# Reading an Integrase Surface Through a Minibinder

## The arginine at the center

Consider first an arginine on the target, sitting in a loop and ringed by other positive charges. Any binder settling here had to answer that charge. The target was the site-specific integrase from Verrucomicrobiaceae, a kind of enzyme that cuts and rejoins DNA, and the binder was a 65-residue minibinder. Every structure and every ranking described here came out of a computer's predictions; nobody measured them.

Target sequence: MKMRSLYDGVGDRKYTSFAERLAFFEVASALTNPRHRLFCLVLLNTGCRISEALGLQRAHVDWGGGSLVFLTLKQRGDINYRPVPVPDALIESLLALPVAEDGYLFNFGRTTGWKIIKACMKSAGIGGIKATPKGLRHGYAIGCVSIGLVQSKIQELLGHKRAETTSIYTTHITEDIRMQFHKIWLIQP

Starting binder sequence: QPPEGYLTDEEDDRIEAAIERANVLSEPEDSPDADEGEDSDRDLDALLNFLFSRREDFPELFDRQ

Folding the sequences together gives this model.
Amino acid sequence: MKMRSLYDGVGDRKYTSFAERLAFFEVASALTNPRHRLFCLVLLNTGCRISEALGLQRAHVDWGGGSLVFLTLKQRGDINYRPVPVPDALIESLLALPVAEDGYLFNFGRTTGWKIIKACMKSAGIGGIKATPKGLRHGYAIGCVSIGLVQSKIQELLGHKRAETTSIYTTHITEDIRMQFHKIWLIQP
Amino acid sequence: QPPEGYLTDEEDDRIEAAIERANVLSEPEDSPDADEGEDSDRDLDALLNFLFSRREDFPELFDRQ
């Protein structure tokens, strides 16, 4: 694969490309701190906000449904739960983390989480304005388009604050969606 | 090994150029708070509206099935 330089004029992309998602995955997977590693992989594979990842508790890891359950603060102040499908291996790794007394999976705040992502972006050769969690979130959204999800479902999975919350909890639809997600999920074996 | 369904570098570049020319995404803030507000949802809406309203222009995204 040919390396792209800082001088080729493509530095203003506002989302991460599929190739950049793979590079980010490889860097994140090499992190020795399991909480840092899994934090990066959660953002990569769900497109969630940093605050949503930091709010994950062990109780929100739905092994039976194959998903992480995020809290979404709706525009009117209501809180809704949204399941987002994730690879089984990610669920297994998250469940293996020792949890704090308060049940949270991650033991750091937003500034540290942001710095972890920025360091991974730098190590992956991802620079410019897309080298942020927002860039990962938009890259995930484009991935969802590429596997055939309709716009309203993508907004639901990403926790759009104005989107109507509909349960994607139908086992049949979920199984079909899971098959498509394997085309874009990145996880270690 | 990239997943089998990933776009090629050329496909990625074309989609990126189209999104950039349409100027549908705001300039991100380089701060921990950049992905949390109403501006983030507005950008997501603009991105998805652009892609879905022009699906015939992006067969590499919509015709992969």
């Amino acid at each position: 694969m040919k390396m792209r330089s800082l001088y080729d004029g493509v530095g203003d992309r506002k989302y991460t490309s599929f190739a950049e998602r793979l590079a980010f995955f490889e860097v994140a997977s090499a992190l020795t701190n399991p909480r840092h590693r899994l934090f990066c992989l959660v953002l990569l594979n769900t497109g969630c906000r940093i605050s949503e990842a930091l709010g994950l508790q062990r109780a929100h890891v739905d092994w039976g449904g194959g998903s992480l359950v995020f809290l979404t603060l709706k525009q009117r102040g209501d809180i809704n739960y949204r399941p987002v499908p994730v690879p089984d291996a990610l669920i297994e790794s998250l469940l293996a983390l020792p949890v704090a007394e308060d049940g949270y999976l991650f033991n750091f705040g937003r500034t540290t989480g942001w710095k972890i992502i920025k360091a991974c972006m730098k190590s992956a050769g991802i620079g410019g304005i897309k080298a942020t969690p927002k860039g990962l979130r938009h890259g995930y959204a484009i991935g969802c388009v590429s596997i055939g999800l309709v716009q309203s479902k993508i907004q639901e999975l990403l926790g759009h604050k104005r989107a109507e919350t509909t349960s994607i909890y139908t086992t049949h639809i979920t199984e079909d969606i899971r098959m498509q997600f394997h085309k874009i999920w990145l996880i270690q074996p | 090994q990239p997943p089998e369904g990933y776009l090629t570098d050329e496909e990625d570049d074309r989609i990126e150029a189209a999104i950039e020319r349409a100027n549908v995404l705001s300039e991100p803030e380089d701060s921990p708070d950049a992905d949390e507000g109403e501006d983030s949802d507005r950008d997501l809406d603009a991105l998805l509206n652009f892609l879905f309203s022009r699906r015939e222009d992006f067969p590499e995204l919509f015709d992969r099935q």

The arginine was Arg49. In the starting model, the binder's Asp41 formed salt bridges with it and with the target's Arg137. Binder helix 2 lay across a hydrophobic patch that included Val145, Val150 and Ile154, while helix 1 ran near the target's Tyr15. The starting design was the first baseline.

## Helix 2 and the loops beside it

The first candidate carried two substitutions: methionine in place of Leu51, on helix 2, and tyrosine in place of Leu61, in the C-terminal loop. Leu51 had only grazed the target's Ile142 and Val145, whereas Leu61 packed against Val145 and Ser146. The candidate ranked lower, so the baseline stayed. Neither new side chain could be placed dependably, so the contacts did not explain the drop or separate the two changes.

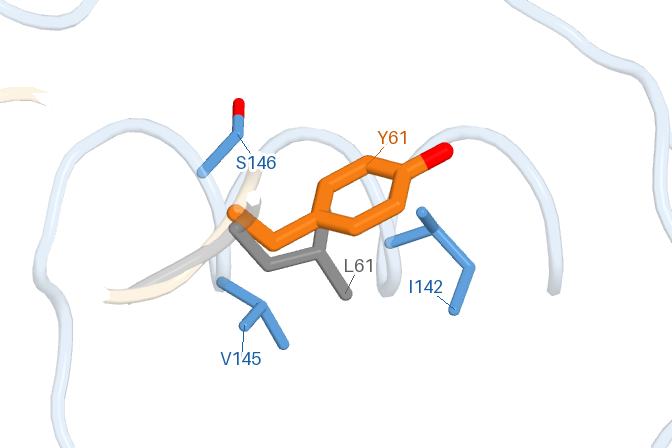
Tyrosine in place of Leu61, near the target's Ile142, Val145 and Ser146; old side chain gray, new one orange, target residues blue. Dashes in these pictures mark polar contacts in a single prediction; some don't hold up in repeat predictions, and the text doesn't count them.

Next came lysine in place of Leu44, a helix 2 residue that packed on the target's Leu158. By the model, this candidate was less likely to bind, and the baseline was kept. Lysine's position was uncertain, but a likely reason is that a charged group suited this hydrophobic neighbor poorly.

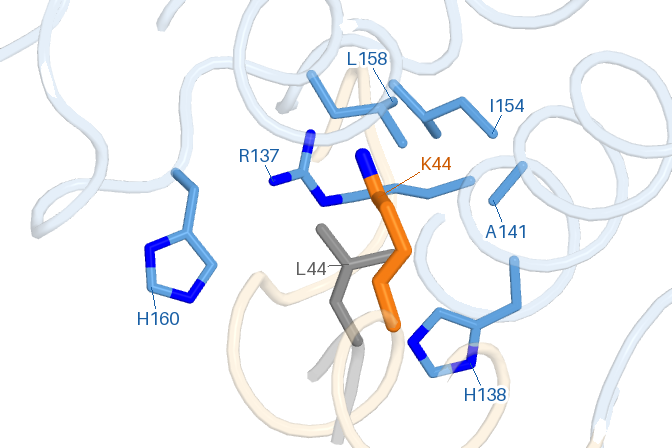
Lysine in place of Leu44, laid onto the earlier design's pose, with the target's Arg137, His138, Ala141, Ile154, Leu158 and His160.

Another candidate paired leucine in place of Gln1, a terminal residue without steady target contact, with serine in place of Asn49, whose side chain on helix 2 hydrogen-bonded to the target's Gln151. Predicted affinity was essentially unchanged, and the baseline stood. Ser49 kept the bond to Gln151, which may be why little was lost; Leu1 found no steady partner.

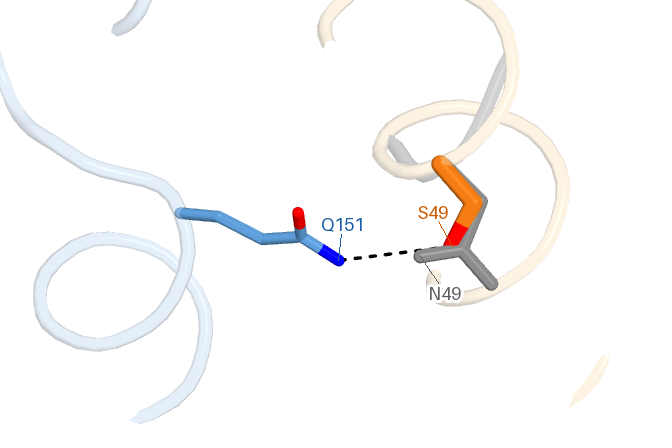
Serine in place of Asn49, beside the target's Gln151.

Two loop substitutions followed together: tyrosine in place of Pro32, which packed on the target's Thr111 and Trp114, and tryptophan in place of Asp35, which lay against Pro133 and Lys134. The pair was predicted to destabilize the complex and was not carried forward. With no reliable placement for either ring, the model left the cause open.

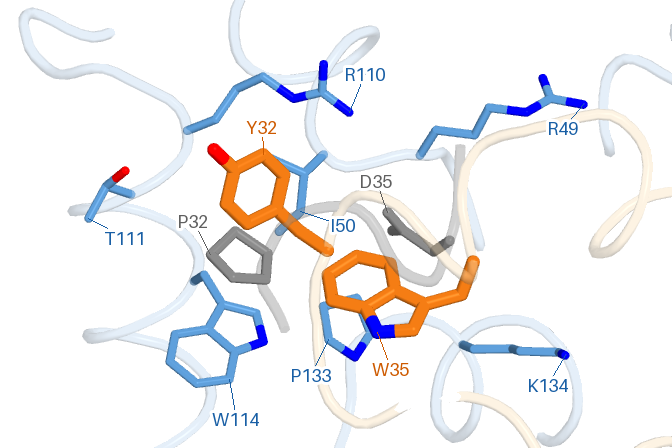
Tyrosine in place of Pro32 and tryptophan in place of Asp35, with the target's Arg49, Ile50, Arg110, Thr111, Trp114, Pro133 and Lys134.

## From Tyr15 to the Arg49 loop

Attention moved to helix 1, with tryptophan in place of Glu16, alongside proline in place of Glu38 at the start of helix 2. Glu16 had formed a salt bridge with the target's Arg13 and packed on Arg13 and Tyr15; Glu38 only brushed Gln75. This candidate was expected to be a stronger binder and became the new baseline. Trp16 now packed on Asp12, Arg13, Lys14 and Tyr15, while Pro38 had no steady contact. Broad aromatic packing may have outweighed the lost salt bridge, though the two substitutions were never separated.

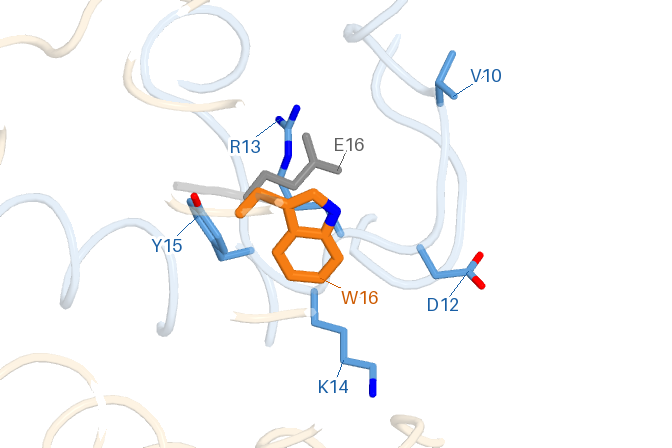
Tryptophan in place of Glu16, with the target's Val10, Asp12, Arg13, Lys14 and Tyr15.

On helix 2, alanine in place of Ser40 trimmed a side chain that packed on the target's Lys134. The candidate ranked level with the baseline, which stayed. Ala40 touched Lys134 and His138 only lightly, suggesting that the serine's small polar group contributed little.

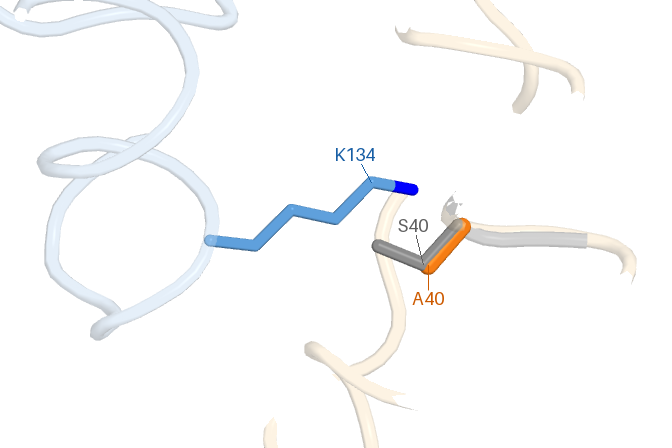
Alanine in place of Ser40, beside the target's Lys134.

Then aspartate in place of Glu36 shortened an acidic loop residue. Glu36 had packed on the target's Arg49, and its side chain hydrogen-bonded to Ser51, including that residue's backbone. The model foresaw no real change in affinity, and the baseline remained. Asp36 still packed on Arg49 and bonded to Ser51, and it formed a salt bridge with Arg110. Keeping the negative charge probably mattered more than the lost length.

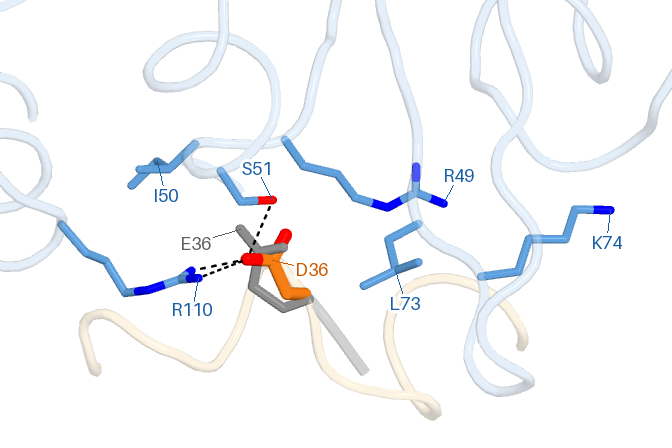
Aspartate in place of Glu36, with the target's Arg49, Ile50, Ser51, Leu73, Lys74 and Arg110.

The same shortening was applied at another loop position: aspartate in place of Glu27, which had lightly touched the target's Lys14 and Ile129. Predicted binding held steady, so nothing was carried forward. Asp27 gained a salt bridge with Lys14, yet the contacts did not show why this brought no benefit.

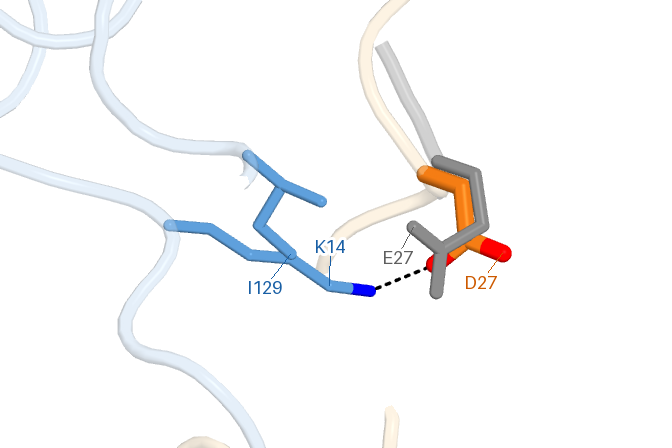
Aspartate in place of Glu27, near the target's Lys14 and Ile129.

## Around Lys134 and Arg110

The next candidate joined isoleucine in place of Pro28, a loop residue packed on the target's Ile129, with methionine in place of Leu61, which rested on Val145 and Ser146. Together they were predicted to stabilize the complex, and this candidate replaced the baseline. Ile28 packed on Lys14, Ile129, Thr132 and Lys134; Met61 packed on Ile142 and Val145. Wider hydrophobic contact at position 28 may have helped, but the credit remains shared.

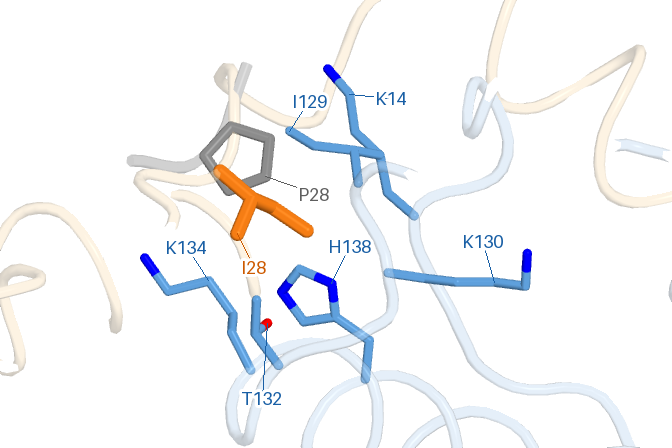
Isoleucine in place of Pro28, with the target's Lys14, Ile129, Lys130, Thr132, Lys134 and His138.

Position 36 returned with leucine in place of Glu36. The glutamate packed on the target's Arg49 and Arg110, formed a salt bridge with Arg110, and hydrogen-bonded to Ser51 and the backbone of Ile50. Predicted affinity decreased, leaving the baseline in place. Leu36 packed only on Arg110, and a neutral side chain could not replace the acid's charge and hydrogen bonding.

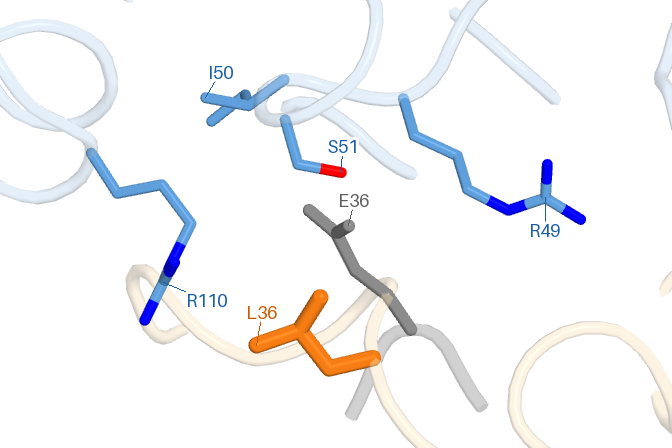
Leucine in place of Glu36, with the target's Arg49, Ile50, Ser51 and Arg110.

Near the start of helix 1, serine in place of Thr8 came with glutamate in place of Asp9. Thr8 had no steady contact, and Asp9 packed on the target's Lys2. The model called it a tie, and the baseline held. Glu9 exchanged the Lys2 contact for a hydrogen bond to Ser17, perhaps one modest polar contact for another.

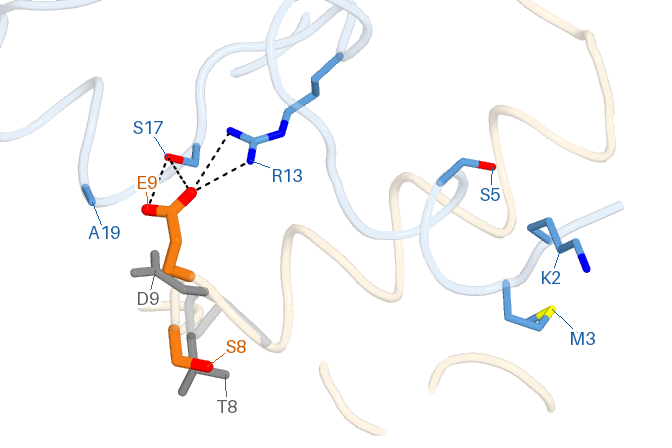
Serine in place of Thr8 and glutamate in place of Asp9, with the target's Lys2, Met3, Ser5, Arg13, Ser17 and Ala19.

## Between Phe18 and Val150

In the N-terminal loop, glutamate in place of Gly5 was tried alone. Gly5 had made backbone hydrogen bonds to the target's Ser146 and Lys183. The candidate ranked higher and became the baseline. Glu5 packed on Phe18, and the binder's neighboring Tyr6 gained packing on Gly143 and Ser146. That added packing may have compensated for the lost backbone bonds, though the contacts do not settle it.

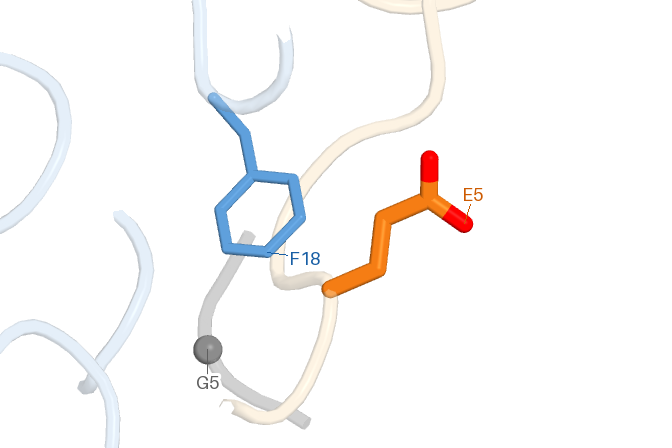
Glutamate in place of Gly5, the old binder laid onto the new pose, with the target's Phe18.

One added hydroxyl defined the next candidate: tyrosine in place of Phe52, on helix 2. The phenylalanine packed on the target's Val145, Val150, Gln151 and Ile154. By the model, this was a much weaker binder, and the baseline survived. Tyr52 hydrogen-bonded to the backbone of Leu149 but no longer packed on Val150. Placing a polar group in a largely hydrophobic setting probably cost more than the bond returned.

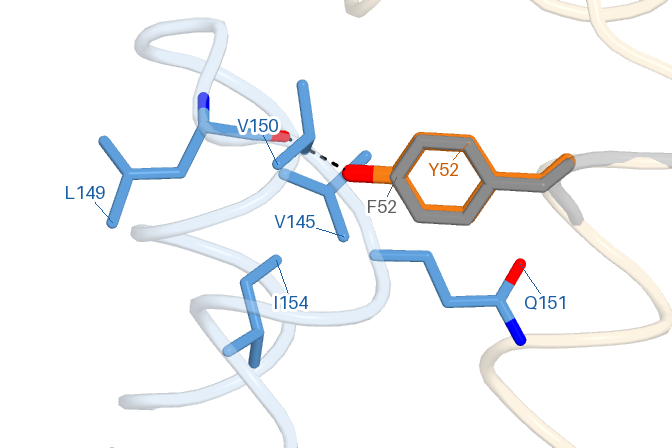
Tyrosine in place of Phe52, with the target's Val145, Leu149, Val150, Gln151 and Ile154.

Arginine in place of Glu36 then reversed the charge beside the target's Arg49, where the glutamate also bonded to Ser51 and the backbones of Ile50 and Ser51. The candidate was expected to be a weaker binder, and the baseline stayed. Arg36 lay close to Arg110, so repulsion between like charges is a plausible reason.

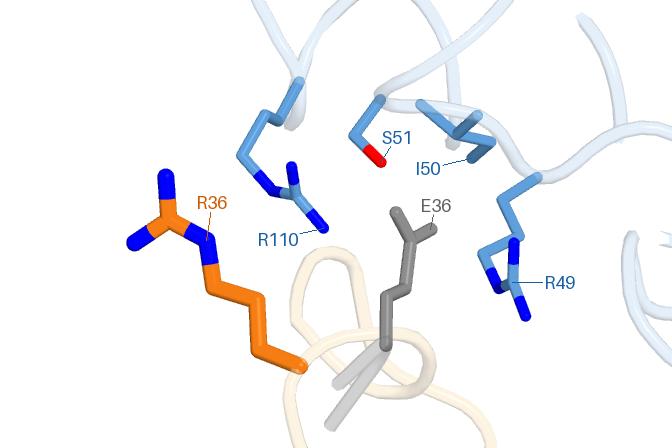
Arginine in place of Glu36, with the target's Arg49, Ile50, Ser51 and Arg110.

The last candidate put glycine back in place of Glu5 and phenylalanine in place of Leu25, a loop residue that packed on the target's Lys14 and His138 and made a backbone hydrogen bond to Lys14. It was predicted to destabilize the complex severely and was set aside. Gly5 regained its backbone bonds to Ser146 and Lys183; Phe25 kept the packing but not the backbone bond. That loss may have contributed, but the pairing prevents a firm assignment.

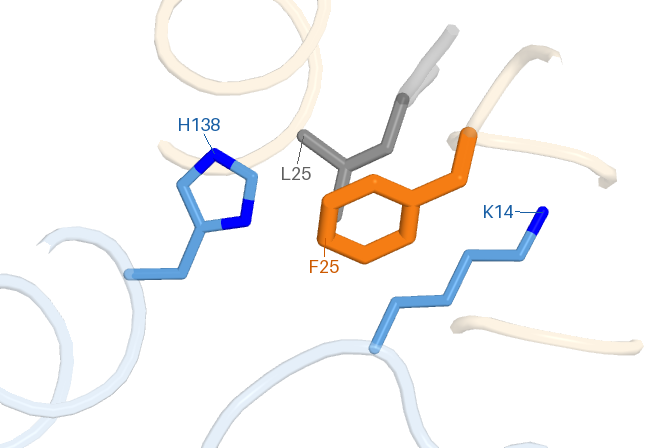
Phenylalanine in place of Leu25, beside the target's Lys14 and His138.

The overall best was therefore the candidate that introduced Glu5, which also carried Trp16, Ile28, Pro38 and Met61. It was predicted to bind far more strongly than the starting design.

Final binder sequence: QPPEEYLTDEEDDRIWAAIERANVLSEIEDSPDADEGPDSDRDLDALLNFLFSRREDFPEMFDRQ

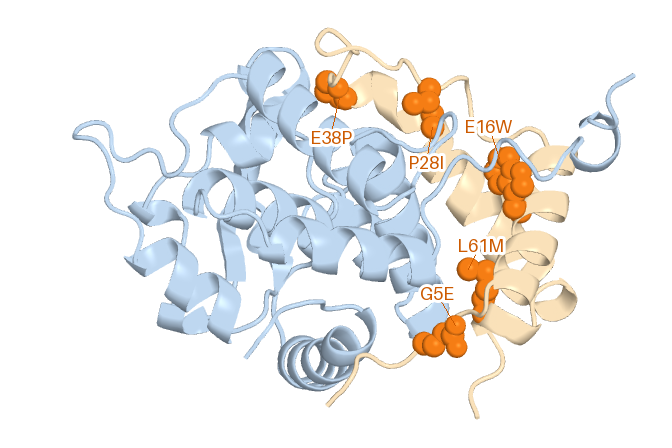
The whole final complex, with the target pale blue, the binder pale orange, and side chains that differ from the start shown as orange spheres.

## What this surface asks for

The predictions favored an acid at position 36, facing the target's Arg49, Ser51 and Arg110: aspartate served about as well as glutamate, while leucine and arginine ranked lower. Asp41, bridging Arg49 and Arg137, fits the same pattern, although it was never varied.

Against the hydrophobic patch, they favored a purely hydrophobic aromatic at position 52 and leucine rather than lysine at 44. Leucine or methionine was compatible with good ranking at 61; tyrosine there remains doubtful because it was tested only with another change. At 49, a small side chain able to hydrogen-bond to Gln151 appeared sufficient.

Along the Lys14 and Tyr15 edge, the favored designs had a broad aromatic at 16 and a branched hydrophobic at 28, though each arrived with a partner. Glutamate at 5 was favored on its own. The clearest things to avoid were positive charge near Arg110 and new polar groups against Val145 and Val150; bulky rings at 32 and 35 also looked unpromising, at least together.